# Editing a minibinder around a target tryptophan

A tryptophan on one of the target's helices lay in the midst of this binding site, surrounded by aromatic and leucine side chains from the binder. The target was a type III secretion protein from Stenotrophomonas, possibly a single domain of it, and the binder was a 64-residue minibinder.

Target sequence: MVHDAMRIAYAPAAYYRPWQALYANANHEQQRWLNGALIRQRRLPMPTSLAPPPELLPRRLIGLWPRLPQVASLMAAARLRDWLPSQRGCAALPPTLHAFMRAGHASQPASVVPAHTDADLADTLLLWGGAEVQALAPQLPSWLSARLSLPFASAPADPARPPTGERADLDLFWTAVTYVEKLS

Starting binder sequence: MKTIEEYFKEYPEYKKTKLYSKGYIEPNLSEESIKNFIELLELVPELKEEYKDFYEKYEYLYDQ

Folding the sequences together gives this model.
Amino acid sequence: MVHDAMRIAYAPAAYYRPWQALYANANHEQQRWLNGALIRQRRLPMPTSLAPPPELLPRRLIGLWPRLPQVASLMAAARLRDWLPSQRGCAALPPTLHAFMRAGHASQPASVVPAHTDADLADTLLLWGGAEVQALAPQLPSWLSARLSLPFASAPADPARPPTGERADLDLFWTAVTYVEKLS
Amino acid sequence: MKTIEEYFKEYPEYKKTKLYSKGYIEPNLSEESIKNFIELLELVPELKEEYKDFYEKYEYLYDQ
């Protein structure tokens, strides 16, 4: 919907991960100011049209934008399925994530895994999967691609980011999107 | 197809966001609005440097 594109373009602070608590607690005037400040600080390109893009990927991303963190975490669970069961805190992850991890994905397990750390496991999956989602950026109009990193941006207490961005795994991405849409 | 300006008619709150994205802060802000902005600058140090002149002019209102 056009309203979704408007929110993505003009309300980036709403999904900018380092300001999550700040934005949630801000009043409407403060939110408008945070949004403007972020656009300025990051020099975010603005769209010239908010009409739905004809290409499937950007059109679907606009509609599912608030769910991108969940999609990313699922992609990471699938890619790290051989590493994740041995990690402290794995049992506390959501049952829906466990089901997706075990679903028999054709995508190869990651050959590089997160370094051993005391970092929160959910944050590790989010940032690892965020790198997979951000690999979609070359297929998007500039205003969307510039914003795609914001839900996964680093905060001071975060674990180290994954060392590499691999090629986009579109099959896994669409599988995760379909799974998330089923859970609603 | 609607233009961006036509969408601002439906969602006028984004007009202020557009102004703030250019670094503009309105003249004649209410004391309440000034306090709201100063509160944010206290919480977001990276913004405080960008808006240093505004912060120094009005920080005295924050603890009132």

All structures and outcomes came from computation, and none was measured in an experiment.

The tryptophan, target Trp33, initially touched binder Tyr20, Phe37, Leu40, Leu41 and Tyr51. Aromatic residues near the binder's N-terminus covered target Met6 and Tyr10, while binder Glu50 formed a salt bridge with target Arg40. Each design was made from, and compared with, the best design so far, called the parent.

## Lys22Arg

Lys22Arg was predicted to be neutral, and the parent was retained. In binder helix 2, Lys22 had made a backbone hydrogen bond to target Arg40. Arginine preserved the positive charge but only grazed that residue, which suggested that the bond contributed little here.

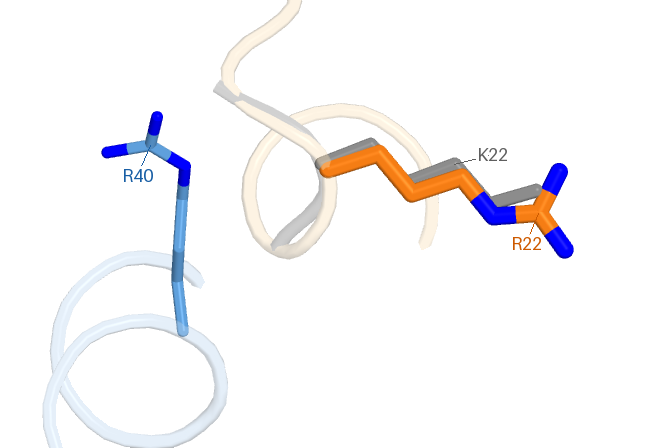
Lys22Arg is shown beside target Arg40, with the old side chain in gray, the new one in orange and target residues in blue. These views use one predicted model apiece and draw its polar contacts as dashes; the text goes by what most predictions agree on, which may be fewer bonds.

## Tyr11Thr and Leu40Phe

Together, Tyr11Thr and Leu40Phe were strongly disfavored by the calculation and were dropped. Binder Tyr11, in a loop, had rested on target His3 and Met6, while Leu40 in helix 3 had nestled among target Leu22, Gln30, Trp33 and Leu34. The edited binder could not be placed reliably. Losing the tyrosine ring or crowding the leucine's site might each have been responsible.

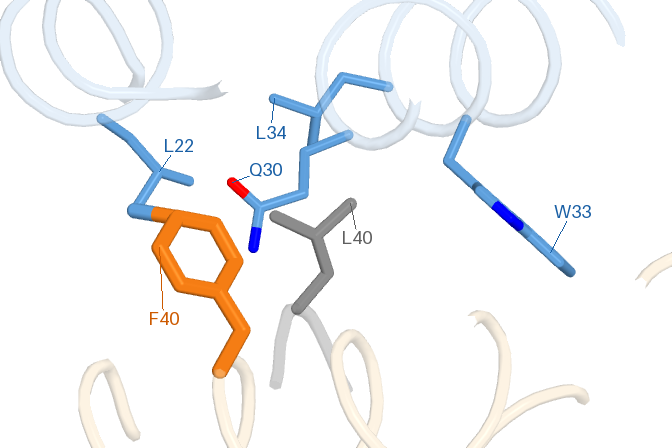
Leu40Phe is shown with target Leu22, Gln30, Trp33 and Leu34.

## Ile25Ala and Leu43Ala

Predicted binding was greatly reduced by Ile25Ala with Leu43Ala, so neither was kept. Binder loop position 25 lost its faint contact with target Trp33, and position 43 in helix 3, once firmly against target Leu22, now scarcely reached it. Binder Tyr20 also left target Gly36, and binder Asn36 lost its hydrogen bond to target Asn27. Trimming both hydrophobic side chains may have loosened the surrounding packing.

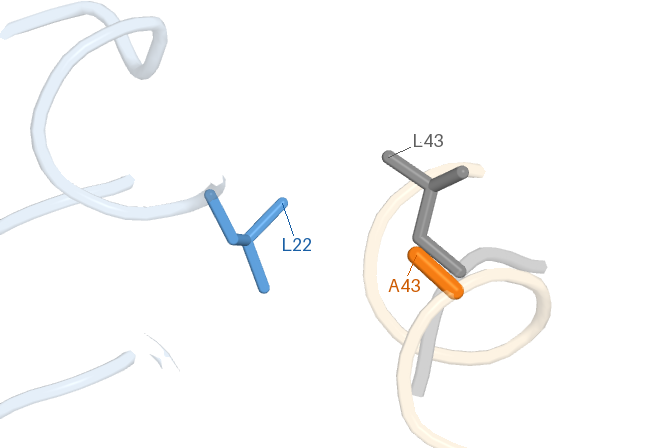
Leu43Ala is shown beside target Leu22.

## Ile25Thr

Ile25Thr alone was predicted to weaken binding and was set aside. Threonine brushed target Trp33 as isoleucine had, but binder Tyr20, Asn36 and Leu41 lost their respective contacts with target Gly36, Asn27 and Trp33. Since the first two losses also accompanied alanine here, the larger, nonpolar isoleucine may have helped position other parts of the binder.

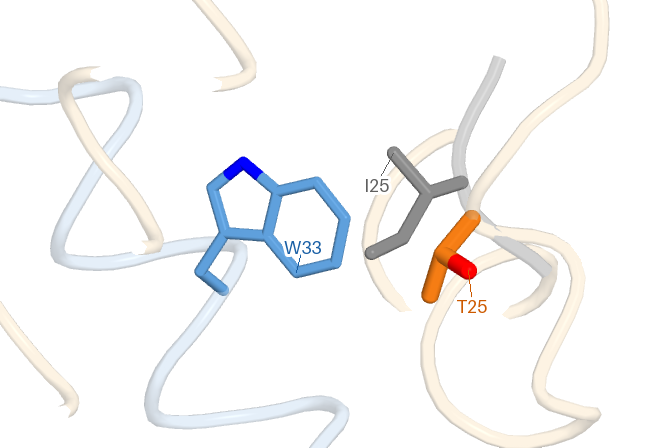
Ile25Thr is shown next to target Trp33.

## Phe37Tyr

Phe37Tyr left predicted binding essentially unchanged, and the parent stood. Either ring on binder helix 3 lay against target Glu29 and Trp33, so the added hydroxyl appeared to be tolerated. Elsewhere, binder Tyr51 gained contact with target Ala37, while binder Asn36 lost its hydrogen bond to target Asn27.

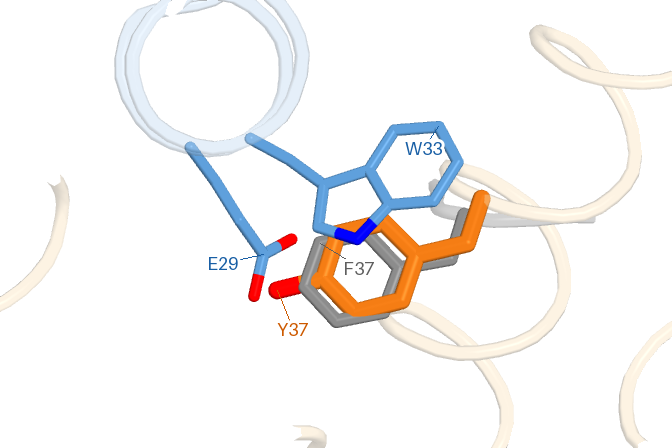
Phe37Tyr is shown with target Glu29 and Trp33.

## Lys22Gln and Asp63Asn

Lys22Gln with Asp63Asn was predicted to be beneficial, and this design became the parent. Binder Gln22 preserved the backbone hydrogen bond to target Arg40, while position 63 in helix 5 had no stable target contact before or after. Binder Tyr20 lost its contact with target Gly36.

These contacts did not explain the gain. Removing a positive charge near target Arg40 may have helped, which would fit the neutral result with arginine, but neither edit was tested alone.

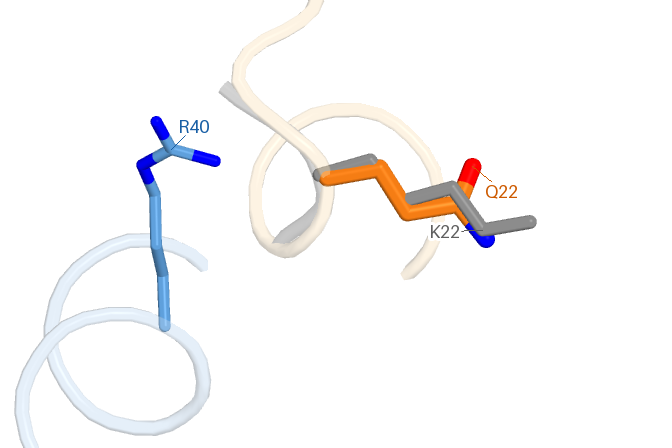
Lys22Gln is shown beside target Arg40.

## Ser21Ala

The calculation was indifferent to Ser21Ala, which was not carried forward. Like serine, alanine on binder helix 2 fitted against target Gly36 and Ile39, suggesting that the hydroxyl was dispensable. Binder Tyr14 gained packing and a hydrogen bond with target His3, and binder Lys18 reached target Tyr10, without any net predicted benefit.

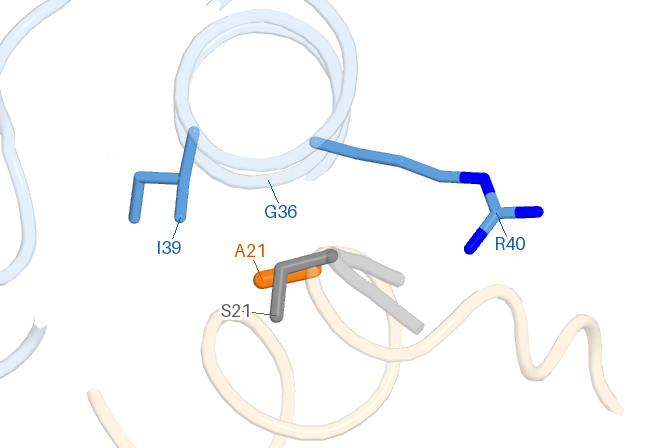
Ser21Ala is shown with target Gly36, Ile39 and Arg40.

## Glu13Asp

With Glu13Asp, predicted affinity stayed about the same, so the parent was retained. Glu13 in binder helix 2 had only skimmed target Arg32, whereas the shorter aspartate lay against it and formed a salt bridge. Binder Lys16 also met that arginine, but binder Phe37 left target Glu29 and binder Tyr51 left target Trp33. Pairing charges means partly stripping them of water, which may be why the bridge brought no advantage.

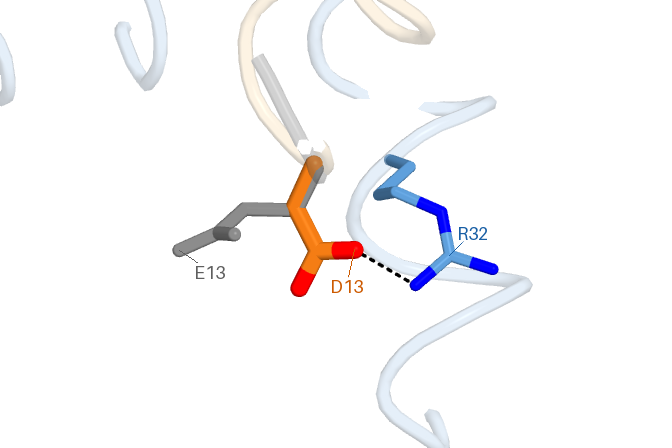
Glu13Asp is shown next to target Arg32.

## Thr17Val

Predicted affinity increased with Thr17Val, which was carried forward. Threonine in binder helix 2 had touched target Asn35, and valine extended the contact to target Tyr10 and Arg32. Valine has a methyl in place of threonine's hydroxyl, and this probably suited the aromatic ring and the arginine's hydrocarbon stem.

Binder Tyr20 also gained a hydrogen bond to target Trp33, and binder Lys16 met target Arg32. The contacts of binder Phe37 with target Glu29 and of binder Tyr51 with target Trp33 were lost.

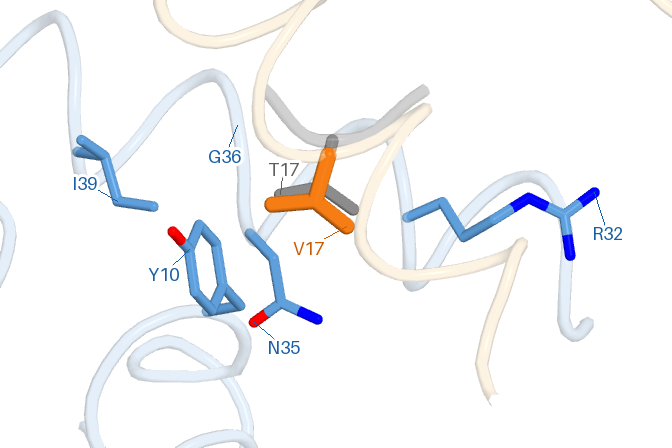
Thr17Val is shown among target Tyr10, Arg32, Asn35, Gly36 and Ile39.

## Glu13Lys

The charge reversal Glu13Lys was predicted to be neutral and was not adopted. Both side chains made only glancing contact with target Arg32, and binder Lys16 no longer held its positive charge close to that arginine. With glutamate, aspartate and lysine all faring alike, binder position 13 appeared insensitive to charge.

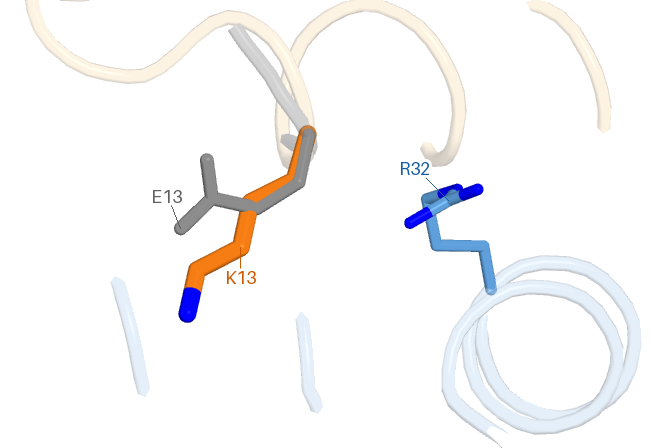
Glu13Lys is shown beside target Arg32.

## Tyr20Asn and Leu40Lys

Tyr20Asn with Leu40Lys was predicted to be highly deleterious, and the parent stood. Binder Tyr20 in helix 2 had lain against target Arg32 and Trp33, hydrogen bonding to the latter, while binder Leu40 had touched target Gln30, Trp33 and Leu34. No dependable model of the new complex emerged. Removing an aromatic ring and placing a charge in a largely nonpolar site were both plausible causes.

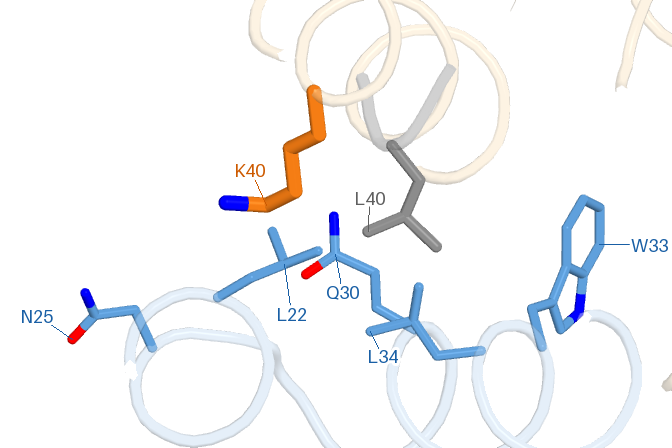
Leu40Lys is shown with target Leu22, Asn25, Gln30, Trp33 and Leu34, with the variant superimposed on the parent's pose.

## Phe37Ser and Glu50Arg

Predicted affinity decreased sharply with Phe37Ser and Glu50Arg, and both were discarded. Binder Ser37 no longer held onto target Trp33. In binder helix 4, Arg50 touched target Arg40 and Gln41 and hydrogen bonded to the latter, but it replaced the salt bridge with a positive charge near target Arg40 and Arg43.

Hydrogen bonds from binder Tyr20 to target Trp33 and from binder Asn36 to target Glu29 and Gln30 also disappeared, although binder Leu41 and Tyr51 regained the tryptophan. Both repulsion and the missing ring may have contributed.

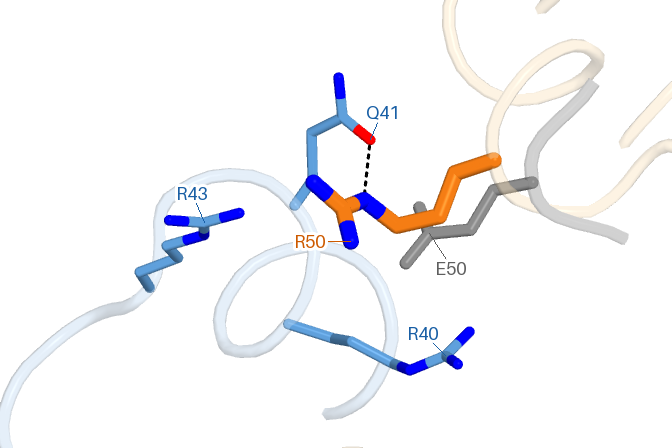
Glu50Arg is shown with target Arg40, Gln41 and Arg43.

## Tyr14Phe and Phe37Gly

The design combining Tyr14Phe and Phe37Gly was heavily disfavored by the calculation and went no further. Phe14 in binder helix 2 kept tyrosine's contacts with target Met6 and Tyr10 and added Arg7, whereas binder Gly37 hardly reached target Trp33. Binder Tyr20 lost its hydrogen bond to that tryptophan, though binder Tyr51 returned to it and binder Glu46 hydrogen bonded to target Trp19. Glycine removes the ring and tends to destabilize helices, making it a plausible but unproven cause.

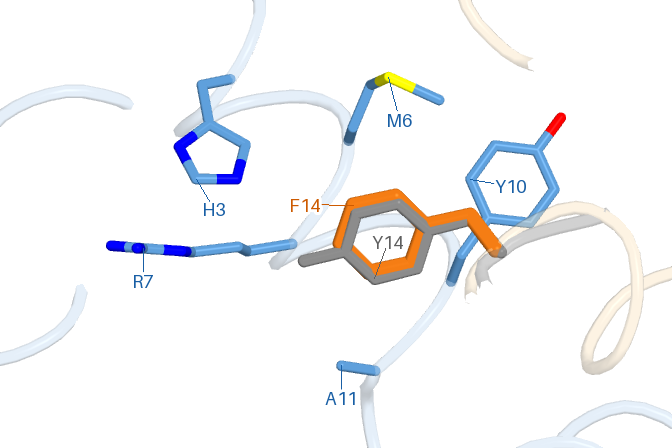
Tyr14Phe is shown with target His3, Met6, Arg7, Tyr10 and Ala11.

## Tyr14Phe and Leu29Phe

Pairing Tyr14Phe with Leu29Phe reduced predicted binding, so the parent remained. Binder Phe14 again added target Arg7, while loop position 29 lost its slight contact with target Trp33. Binder Leu41 and Tyr51 regained the tryptophan, binder Phe37 regained target Glu29, and binder Lys16 drew its charge away from target Arg32.

Both designs containing Phe14 lacked the hydrogen bond between binder Tyr20 and target Trp33. Each carried a second edit, however, so the cost of Tyr14Phe itself stayed uncertain.

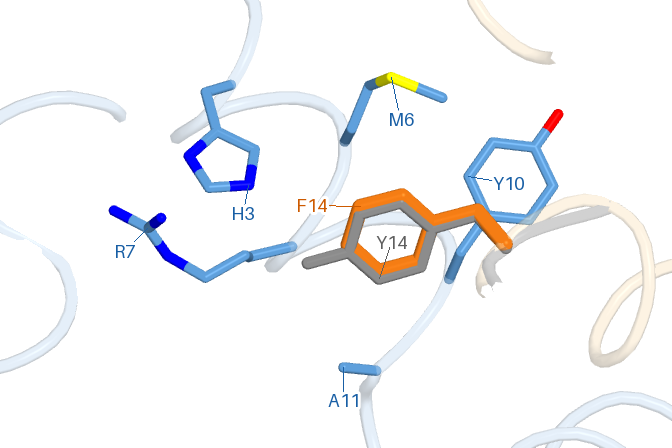
Target His3, Met6, Arg7, Tyr10 and Ala11 are drawn around Tyr14Phe.

## Val17Lys

Val17Lys was predicted to weaken binding substantially and was rejected. Lysine still touched target Tyr10 and Arg32 but lost Asn35. Binder Tyr20 lost its hydrogen bond to target Trp33, and binder Ser21 and Leu47 left target Gly36 and Trp19, respectively, although binder Ile4 reached target Ser49. Taken with the threonine and valine results, this suggested a site suited to a compact nonpolar group rather than a long, positive one beside an arginine.

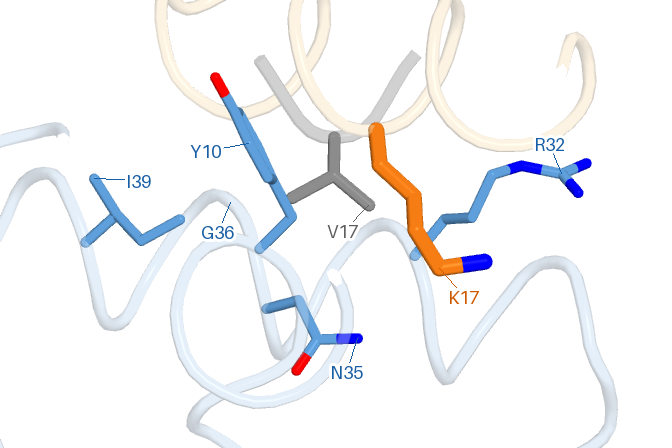
Val17Lys is shown among target Tyr10, Arg32, Asn35, Gly36 and Ile39.

## Glu26Gln and Phe54Gln

Predicted binding was improved by Glu26Gln with Phe54Gln, and both entered the parent. Binder loop position 26, previously without a lasting target contact, now made a backbone hydrogen bond to target Trp33, and its neighbors Ile25 and Pro27 settled against the same residue. Position 54 in helix 5 had no stable target contact in either form.

Binder Glu39 lost its hydrogen bond to target Gln30, and binder Glu50 its packing against target Arg40. The loop's closer fit probably outweighed these losses, though either edit could have brought it about.

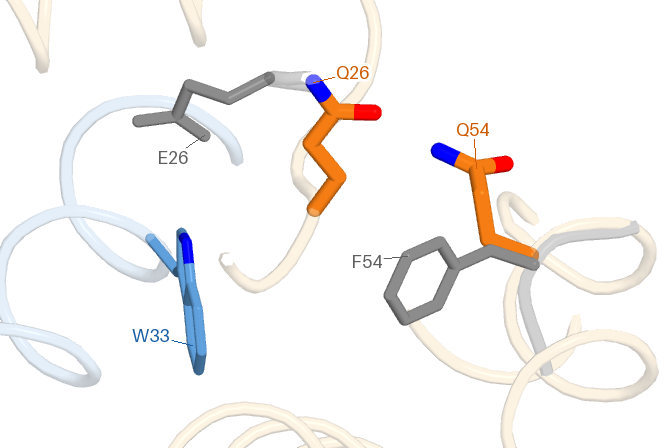
Glu26Gln and Phe54Gln are shown with target Trp33, with the old binder superimposed on the new pose.

## Ser21Ile and Gln26Tyr

Ser21Ile with Gln26Tyr caused a large drop in predicted affinity, and neither was kept. Binder Ile21 retained target Ile39, exchanged Gly36 for Tyr10 and made a backbone hydrogen bond to Arg40. Binder Tyr26 lost the loop's hydrogen bond to target Trp33. New hydrogen bonds from binder Tyr14 to target His3 and from binder Glu39 to target Gln30 did not compensate. Extra bulk at position 21, the altered loop, or both may have spoiled the fit.

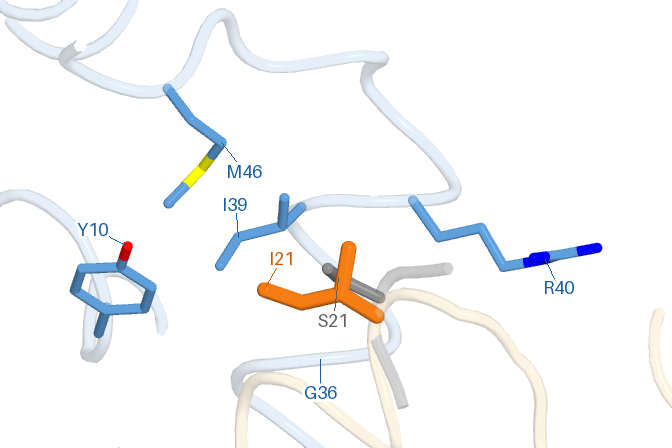
Ser21Ile is shown with target Tyr10, Gly36, Ile39, Arg40 and Met46.

## Leu47Phe

The calculation strongly disfavored Leu47Phe, and leucine was retained. In binder helix 4, leucine had touched target Ala37, while phenylalanine also reached target Trp19, Trp33 and Gln41. The broader contact did not explain the result, although the rigid ring may have crowded a space better suited to leucine.

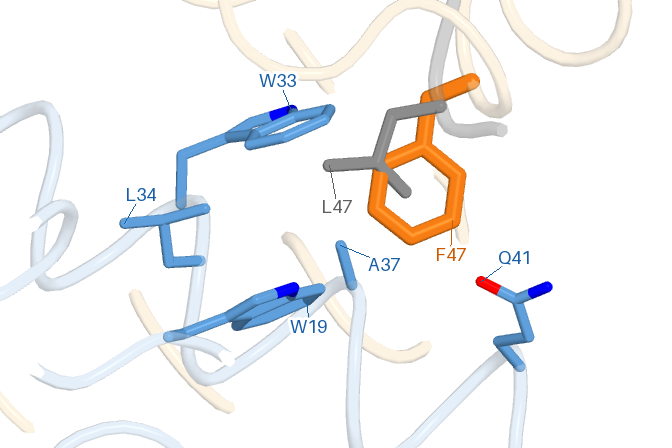
Leu47Phe is shown among target Trp19, Trp33, Leu34, Ala37 and Gln41.

## The final design and the target's preferences

The best design carried Thr17Val, Lys22Gln, Glu26Gln, Phe54Gln and Asp63Asn. Its predicted binding was greatly improved over the start, and its interface was modelled with confidence.

Final binder sequence: MKTIEEYFKEYPEYKKVKLYSQGYIQPNLSEESIKNFIELLELVPELKEEYKDQYEKYEYLYNQ

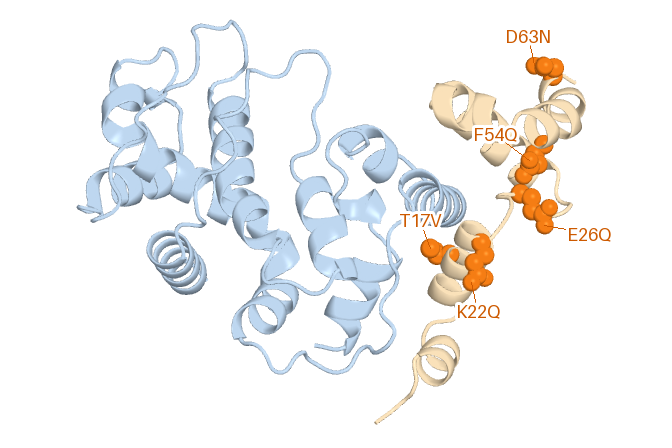
The whole final complex is shown with the target in pale blue, the binder in pale orange and side chains that differ from the start as orange spheres.

The predictions favored enclosing target Trp33 with binder Tyr20, an aromatic ring at position 37, Leu40 and the loop of Ile25, Gln26 and Pro27. Along binder helix 2, they favored compact, nonpolar valine at position 17, the only gain traced to a single edit, and accepted small serine or alanine at 21. Binder Tyr7, Phe8, Tyr11 and Tyr14 covered the patch around target Met6, while aliphatic Leu43, Val44 and Leu47 covered target Trp19, Leu22 and Ala37. Uncharged glutamine at binder position 22 belonged to a favored pair of edits, and position 13 tolerated either charge.

The predictions argued against lysine at binder position 17, threonine at 25 and phenylalanine at 47. Less directly, because the edits came in pairs, they argued against removing the rings at 11, 20 or 37, replacing Leu40, shortening Leu43, enlarging 21 or 26, and placing a positive charge at 50 near the target's arginines. Overall, they favored side chains sized to their sites and a close fit around the tryptophan over simply adding contacts.